Student: Which surface of the target does this binder cover? The target is a Secretin/TonB short N-terminal domain-containing protein from Caulobacterales, and the binder is an 80-residue miniprotein.

Target: MLISGLAAVAVLAPQARAQSGAAYDYPVLPLSEALARFGKQSGFHLNYDEALAEGRAAGPVRARSPHEALSQLLAGTGLVARFTRRDAFTIVPRATEARPDMRLDDLVVTAPVIGEAKGVDYAWYGSLLLEECFRKLREQRALKGRRYELQLYVWLDRDGAVTRLETLGPLDQVETRLLVEESLAGLRVASLPPQAMPQPIRLRISAM

Starting binder: MEIEATEPQLGGNFIVVLLITERDEETGKLVYTVKIIIEDEDTGDVYYGPGPYVLKTYEEAKKIFDEIIEKLKKKLEEEQ

Predicted complex (target, then binder):
């Protein structure tokens, strides 16, 4: 398992392990049972093809957030979670991730790629943050039709609320930068940031 | 963690293309992931597009990211 890497060589911050009680702590279970328990504990709505879970076991889970727990739960199963709303998700095979319609088939790119990155624990949260960012920016009519590229530095509290936002951009885009800051003021991600995730999260967003 | 993101709108969908750079805490090396997130404009349902593409160099990831963006730009021009 990945735990056998060089982590044991580095001196750990002892206080990071003071608590042994993760909010989500599951042994190896049949996948359907683990998903049902997760849905009940997290409050997320889950709807999926039960045949996908047949004959599969969920890995053990020790996590403090529901998204981290879900990632661990599905690790090694060949399945991925796809959120259909902030509080609802489904399960799909990684190799057959949904294609919304055939007009998007042209987006397929041939690459020497392994589908799942080992040891990458925070990309799911970054995706949720970006989804919320763009949702808020779409609501700002003053930004429609504007072309821009901005760097953002985002700090979140333990509840997923943005507590500090810094923007950088070209001087001739100051009005756009201020509109973006206004639109993202009070932004909140429904899922809790993983405790170990480095902050700030650095974003470079652009509009075509 | 660093994320490059672009959101074109195409055919009744909001499409977010992400290039995520993250350090693997176990190896200390950077890992680059390109994802396509698709949100149905009417229902708000979220789907994943092709991928994710996981790569070990920024150059490989950026090439894929840019290729997807070029395909989206071409489709946007066709809808004009």
């Amino acid at each position: 398992m990945l735990i056998s890497g060089l982590a044991a060589v580095a001196v750990l911050a002892p206080q990071a392990r003071a608590q042994s009680g993760a909010a989500y702590d599951y042994p190896v279970l049949p996948l359907s049972e683990a998903l049902a328990r997760f849905g009940k504990q997290s409050g997320f709505h889950l709807n999926y093809d039960e045949a996908l879970a047949e004959g599969r076991a969920a890995g053990p889970v020790r996590a403090r957030s529901p998204h981290e727990a879900l990632s661990q739960l599905l690790a090694g199963t060949g399945l991925v979670a796809r959120f259909t709303r902030r509080d609802a998700f489904t399960i799909v095979p990684r190799a057959t991730e949904a294609r919304p319609d055939m007009r998007l088939d042209d987006l397929v790119v041939t690459a020497p790629v392994i589908g799942e990155a080992k040891g990458v624990d925070y990309a799911w949260y970054g995706s949720l943050l970006l989804e919320e960012c763009f949702r808020k920016l779409r609501e700002q009519r003053a930004l429609k039709g504007r072309r821009y590229e901005l760097q953002l530095y985002v700090w979140l509290d333990r509840d997923g609320a943005v507590t500090r936002l810094e923007t950088l951009g070209p001087l001739d885009q100051v009005e756009t930068r201020l509109l973006v800051e206004e639109s993202l003021a009070g932004l909140r991600v429904a899922s809790l940031p993983p405790q170990a995730m480095p902050q700030p999260i650095r974003l470079r967003i652009s509009a075509m | 963690m660093e994320i490059e993101a672009t959101e074109p709108q195409l055919g009744g969908n909001f499409i977010v293309v992400l290039l995520i750079t993250e350090r693997d805490e176990e190896t200390g090396k950077l890992v680059y992931t390109v994802k396509i997130i698709i949100e149905d404009e009417d229902t708000g349902d979220v789907y994943y597009g092709p991928g994710p593409y996981v790569l070990k160099t920024y150059e490989e990831a950026k090439k894929i990211f840019d290729e997807i963006i070029e395909k989206l730009k071409k489709k946007l021009e066709e809808e004009q």

Tutor: The binder's first strand pairs with the target strand from R202 to S206. Its sheet covers the target helix from A123 to R138, and its later strands and helix meet the stretch around L107 and V109. Every structure and outcome here is computed, and none comes from an assay.

Student: The first trial is F14D. Does it damage the interface?

Tutor: Yes, predicted binding suffers badly. F14, on the binder's second strand, rests against target R138. Aspartate could pair with arginine, but it gives up the ring's broad surface. No reliable pose emerges, so there are no new contacts to interpret.

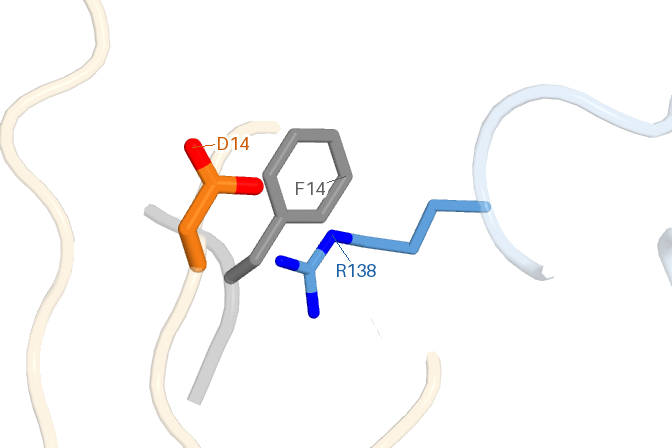
F14D beside target R138, with the old side chain gray, the new one orange and target residues blue. Here and below, any dashes link polar atoms that lie close in one sampled model; the discussion ignores those that don't recur across predictions.

Student: What does V54I do to binding?

Tutor: Nothing, by prediction. On the fifth strand, valine touches target A117, while isoleucine touches target H67 and G115. One small nonpolar patch seems to replace another, and the parent sequence stays.

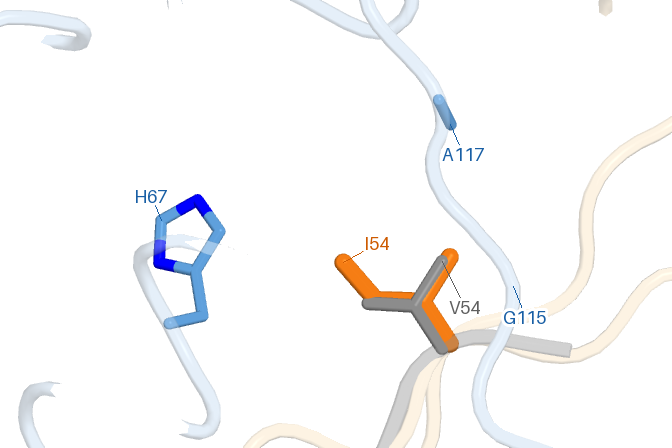
V54I with target H67, G115 and A117, the old binder overlaid on the new pose.

Student: I can only afford variants that improve binding. Does E26A qualify?

Tutor: It doesn't; predicted binding is flat. Neither glutamate nor alanine at this loop position keeps a lasting contact with the target, which probably explains the indifference.

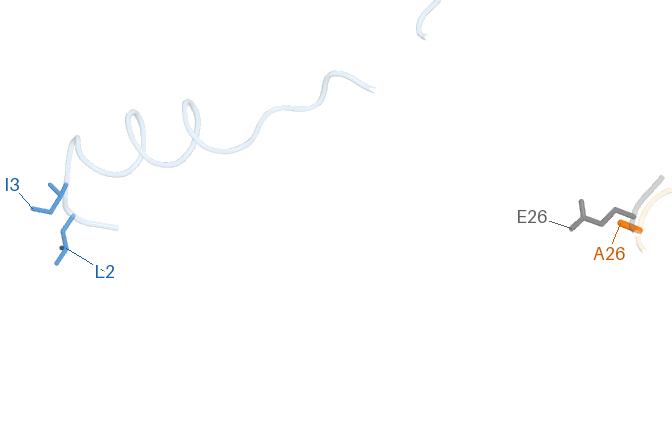
E26A with target L2 and I3.

Student: Would you keep or drop I68L?

Tutor: Drop it; modelled binding declines. Isoleucine on the binder's helix lies against target V109. Leucine reaches L107 as well, but the pose shifts, and binder I37 leaves target S127. Moving the side chain's branch point may disturb how the binder sits.

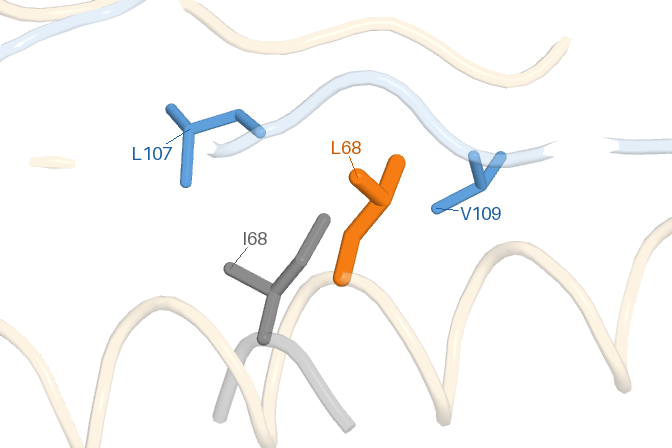
I68L with target L107 and V109.

Student: Does E25K harm the interface?

Tutor: No, it likely benefits binding, and it enters the parent sequence. The loop glutamate touches and hydrogen-bonds to target Y122. Lysine keeps those interactions, adding a salt bridge to D121 and a backbone hydrogen bond to G119. Removing a negative charge near the acidic D121 may be what helps.

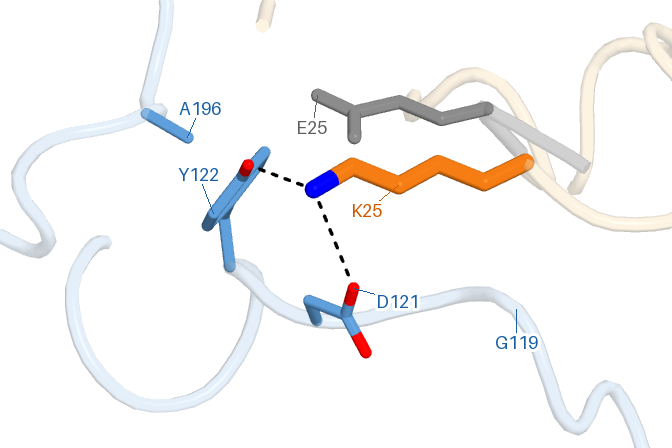
E25K with target G119, D121, Y122 and A196, the old binder overlaid on the new pose.

Student: How would you sum up V16L?

Tutor: Improvement, and a large one in the predictions. Valine on the second strand reaches only target F134, whereas leucine touches L130, E131 and F134. The longer side chain appears to fill spare room against the target helix. The parent sequence now carries E25K+V16L.

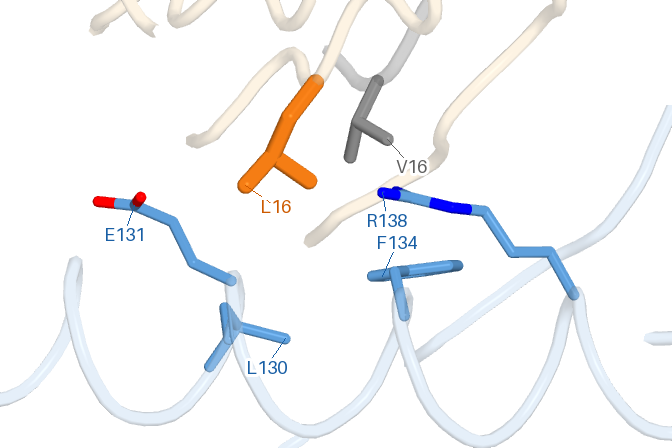
V16L with target L130, E131, F134 and R138.

Student: Does I20Y earn a place in my budget?

Tutor: It doesn't; predicted binding falls sharply. Both side chains at this second-strand position touch target A123. With tyrosine, however, binder E22 loses its hydrogen bond to the D121 backbone, and binder K35 loses its bond to S127. The ring is probably too bulky here.

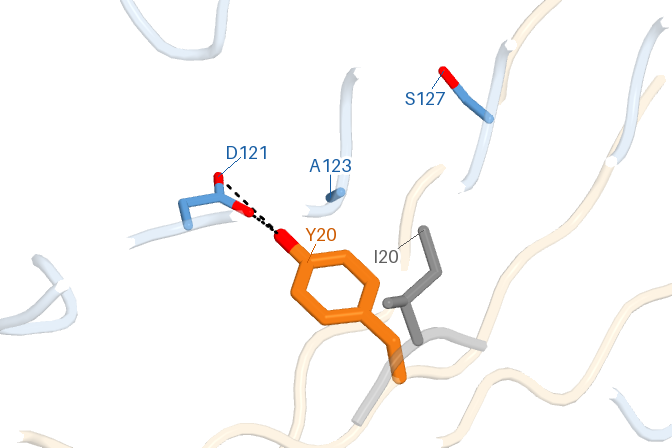
I20Y with target D121, A123 and S127.

Student: Should I keep L16F?

Tutor: Drop it; binding is expected to be far weaker. Phenylalanine still meets target E131 and F134 but loses leucine's contact with L130. The space seems to suit a branched chain longer than valine, yet not a flat, rigid ring.

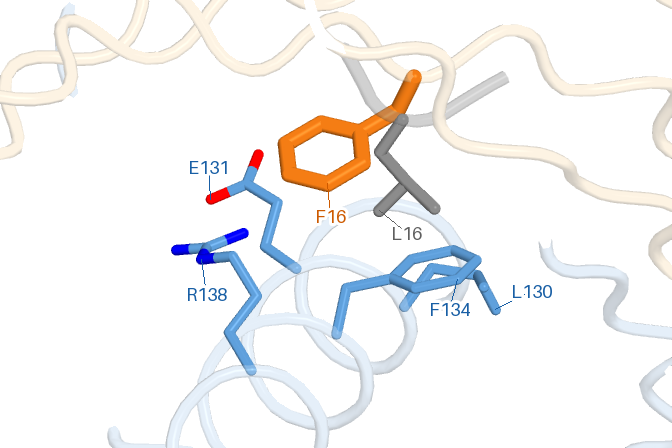
L16F with target L130, E131, F134 and R138.

Student: Would E22L hurt the interface?

Tutor: No, binding likely holds, though the parent sequence is unchanged. Glutamate on the second strand hydrogen-bonds to the target backbone at D121, Y122 and A123. Leucine cannot do that, but it lies against V120, Y122 and A123. Nonpolar packing may make up for the lost bonds.

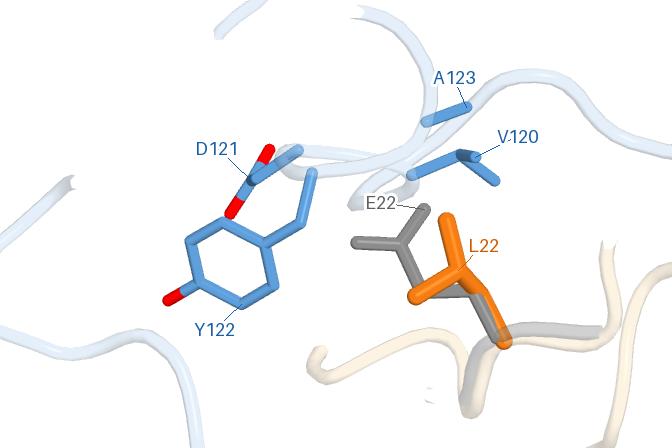
E22L with target V120, D121, Y122 and A123, the old binder overlaid on the new pose.

Student: What is your word for I3W?

Tutor: Decline, predicted to be steep. Isoleucine on the first strand nestles among target G126, L130 and L203. Tryptophan leaves L130 and extends to Y122, M197 and I201. Meanwhile binder M1 loses G126, I201 and its backbone bond to R202, suggesting that the large ring crowds out its neighbor.

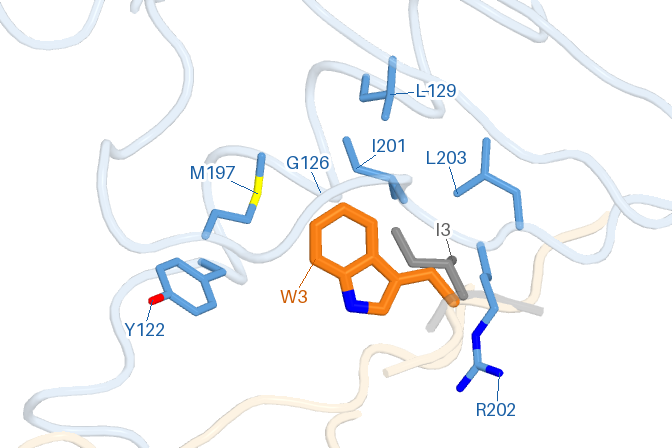
I3W with target Y122, G126, L129, M197, I201, R202 and L203.

Student: Is K25P an improvement worth paying for?

Tutor: It isn't; modelled binding stays level, so lysine remains. Proline gives up the salt bridge to target D121 and the backbone bond to G119, and makes no stable contact itself. Those interactions therefore look dispensable. Both residues remove the original negative charge, which may matter more, although new contacts from binder Y47 and G49 could be compensating.

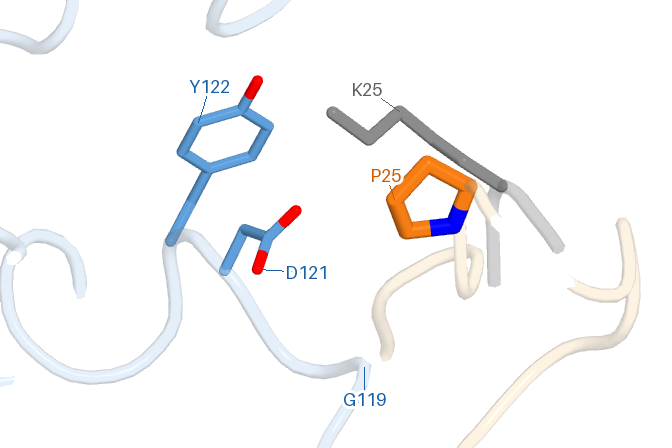
K25P with target G119, D121 and Y122.

Student: Do I keep E4L or drop it?

Tutor: Either way; predicted binding hardly shifts, and the parent sequence keeps glutamate. This first-strand residue forms a salt bridge with target R204. Leucine loses the charge pairing but still lies along the arginine, which appears to be enough.

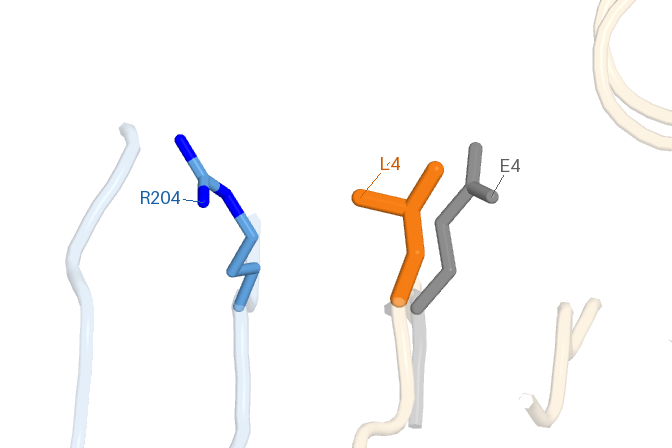
E4L with target R204.

Student: Is A5N damaging?

Tutor: Yes, binding likely suffers greatly. Alanine on the first strand faces target L130 and F134, while its backbone bonds to R204 and S206. Asparagine keeps that packing and reaches I205, but the backbone pairing with S206 is lost, as is binder T6's bond to the S206 backbone. A larger, polar group probably fits poorly in this tight, greasy spot.

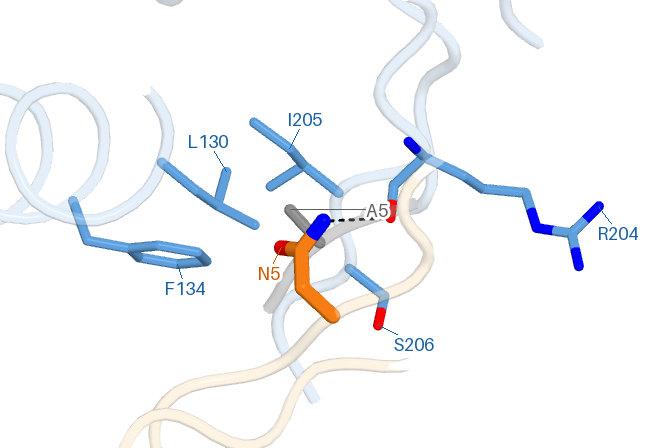
A5N with target L130, F134, R204, I205 and S206.

Student: Can you describe E39A?

Tutor: Decline, according to the prediction. Glutamate on the third strand forms salt bridges with target R135 and R138. Alanine only grazes R135, and binder L16 and I37 both lose contact with target E131. This basic patch seems to need an acidic partner.

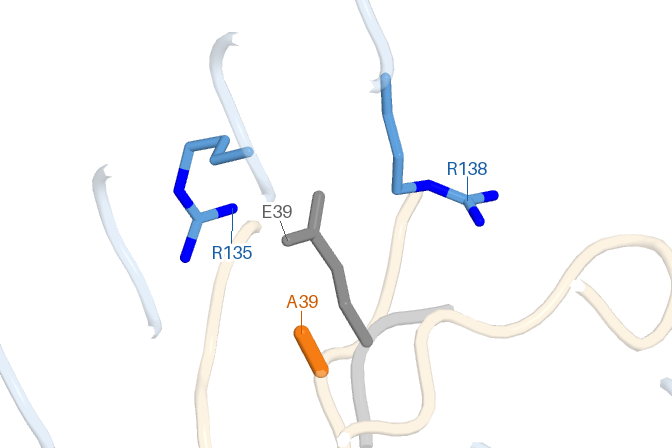
E39A with target R135 and R138.

Student: F14D returns, now on the parent sequence with E25K+V16L. Does it qualify for my budget?

Tutor: It doesn't; expected binding drops a long way. This time there is a pose to examine, and aspartate does form a salt bridge with target R138. That apparently cannot replace phenylalanine, whose ring may both cover the arginine and support the binder's own fold.

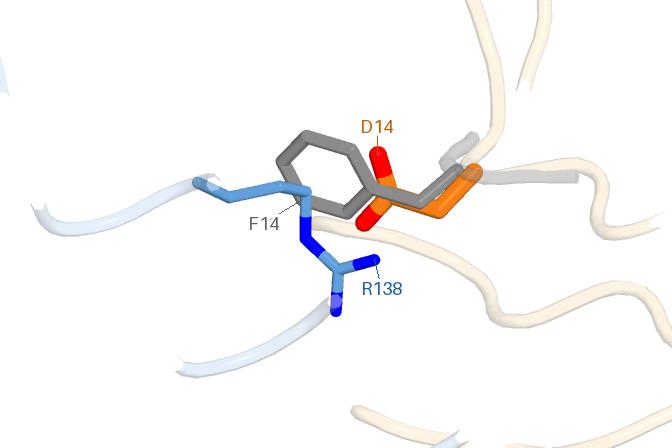
F14D with target R138.

Student: Would you hold on to A5L?

Tutor: Drop it; predicted binding is much worse. Alanine fits against target L130 and F134, but leucine yields no dependable pose. Since polar asparagine and nonpolar leucine both fare badly, size is the likely problem beside the paired strands.

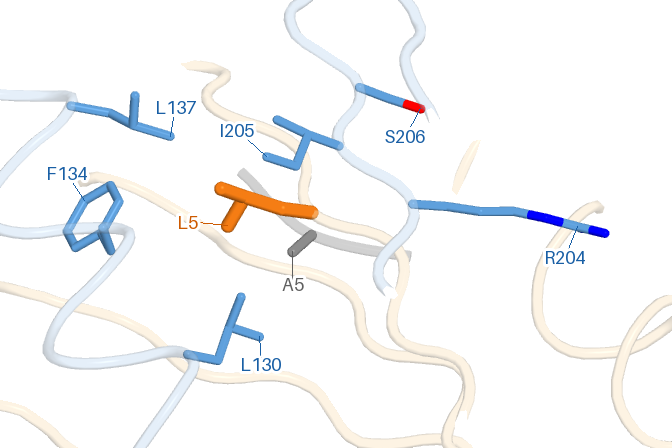
A5L with target L130, F134, L137, R204, I205 and S206.

Student: Does E7F weaken the interface?

Tutor: Yes, binding likely suffers. The loop glutamate touches target F134 and forms a salt bridge with R138. Phenylalanine adds L137, I205 and a backbone bond to S206, but gives up the bridge, and binder A5 loses F134. The extra packing seems not to repay those losses.

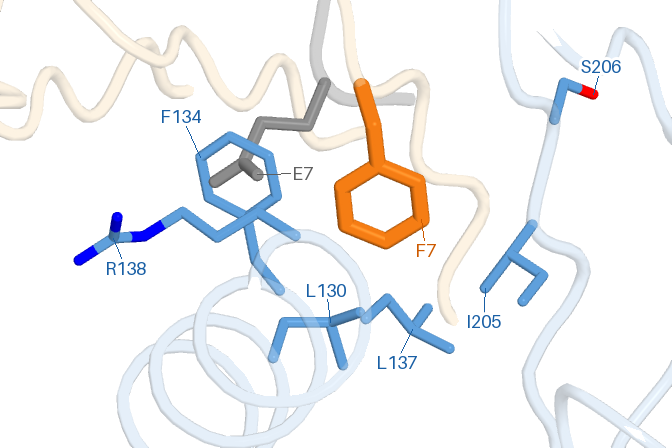
E7F with target L130, F134, L137, R138, I205 and S206.

Student: Which design is best overall?

Tutor: The one carrying E25K+V16L. Its modelled interface is confident, and it is predicted to bind far better than the starting binder.

Final binder: MEIEATEPQLGGNFILVLLITERDKETGKLVYTVKIIIEDEDTGDVYYGPGPYVLKTYEEAKKIFDEIIEKLKKKLEEEQ

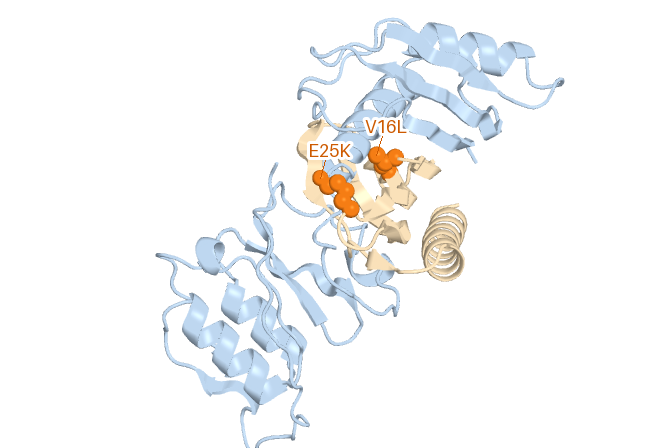
The final complex, with the target pale blue, the binder pale orange and the side chains that differ from the start as orange spheres.

Student: So what does this target want from a binder?

Tutor: The predictions favor a first strand paired with target R202 to S206, and closely fitted nonpolar side chains against the helix from A123 to F134. On the binder, that means isoleucine at 3 and 20, a small alanine at 5 and leucine at 16. Near target R135 and R138, they favor phenylalanine at binder position 14 and glutamates at 7 and 39. Isoleucine is preferred to leucine at 68, facing target V109.

Binder position 25 seems best without a negative charge, while 4, 22, 26 and 54 tolerate the substitutions tried. The predictions argue against aromatic rings at 3, 16 and 20, larger side chains at 5, aspartate at 14, and removing the acids that pair with target R135 and R138.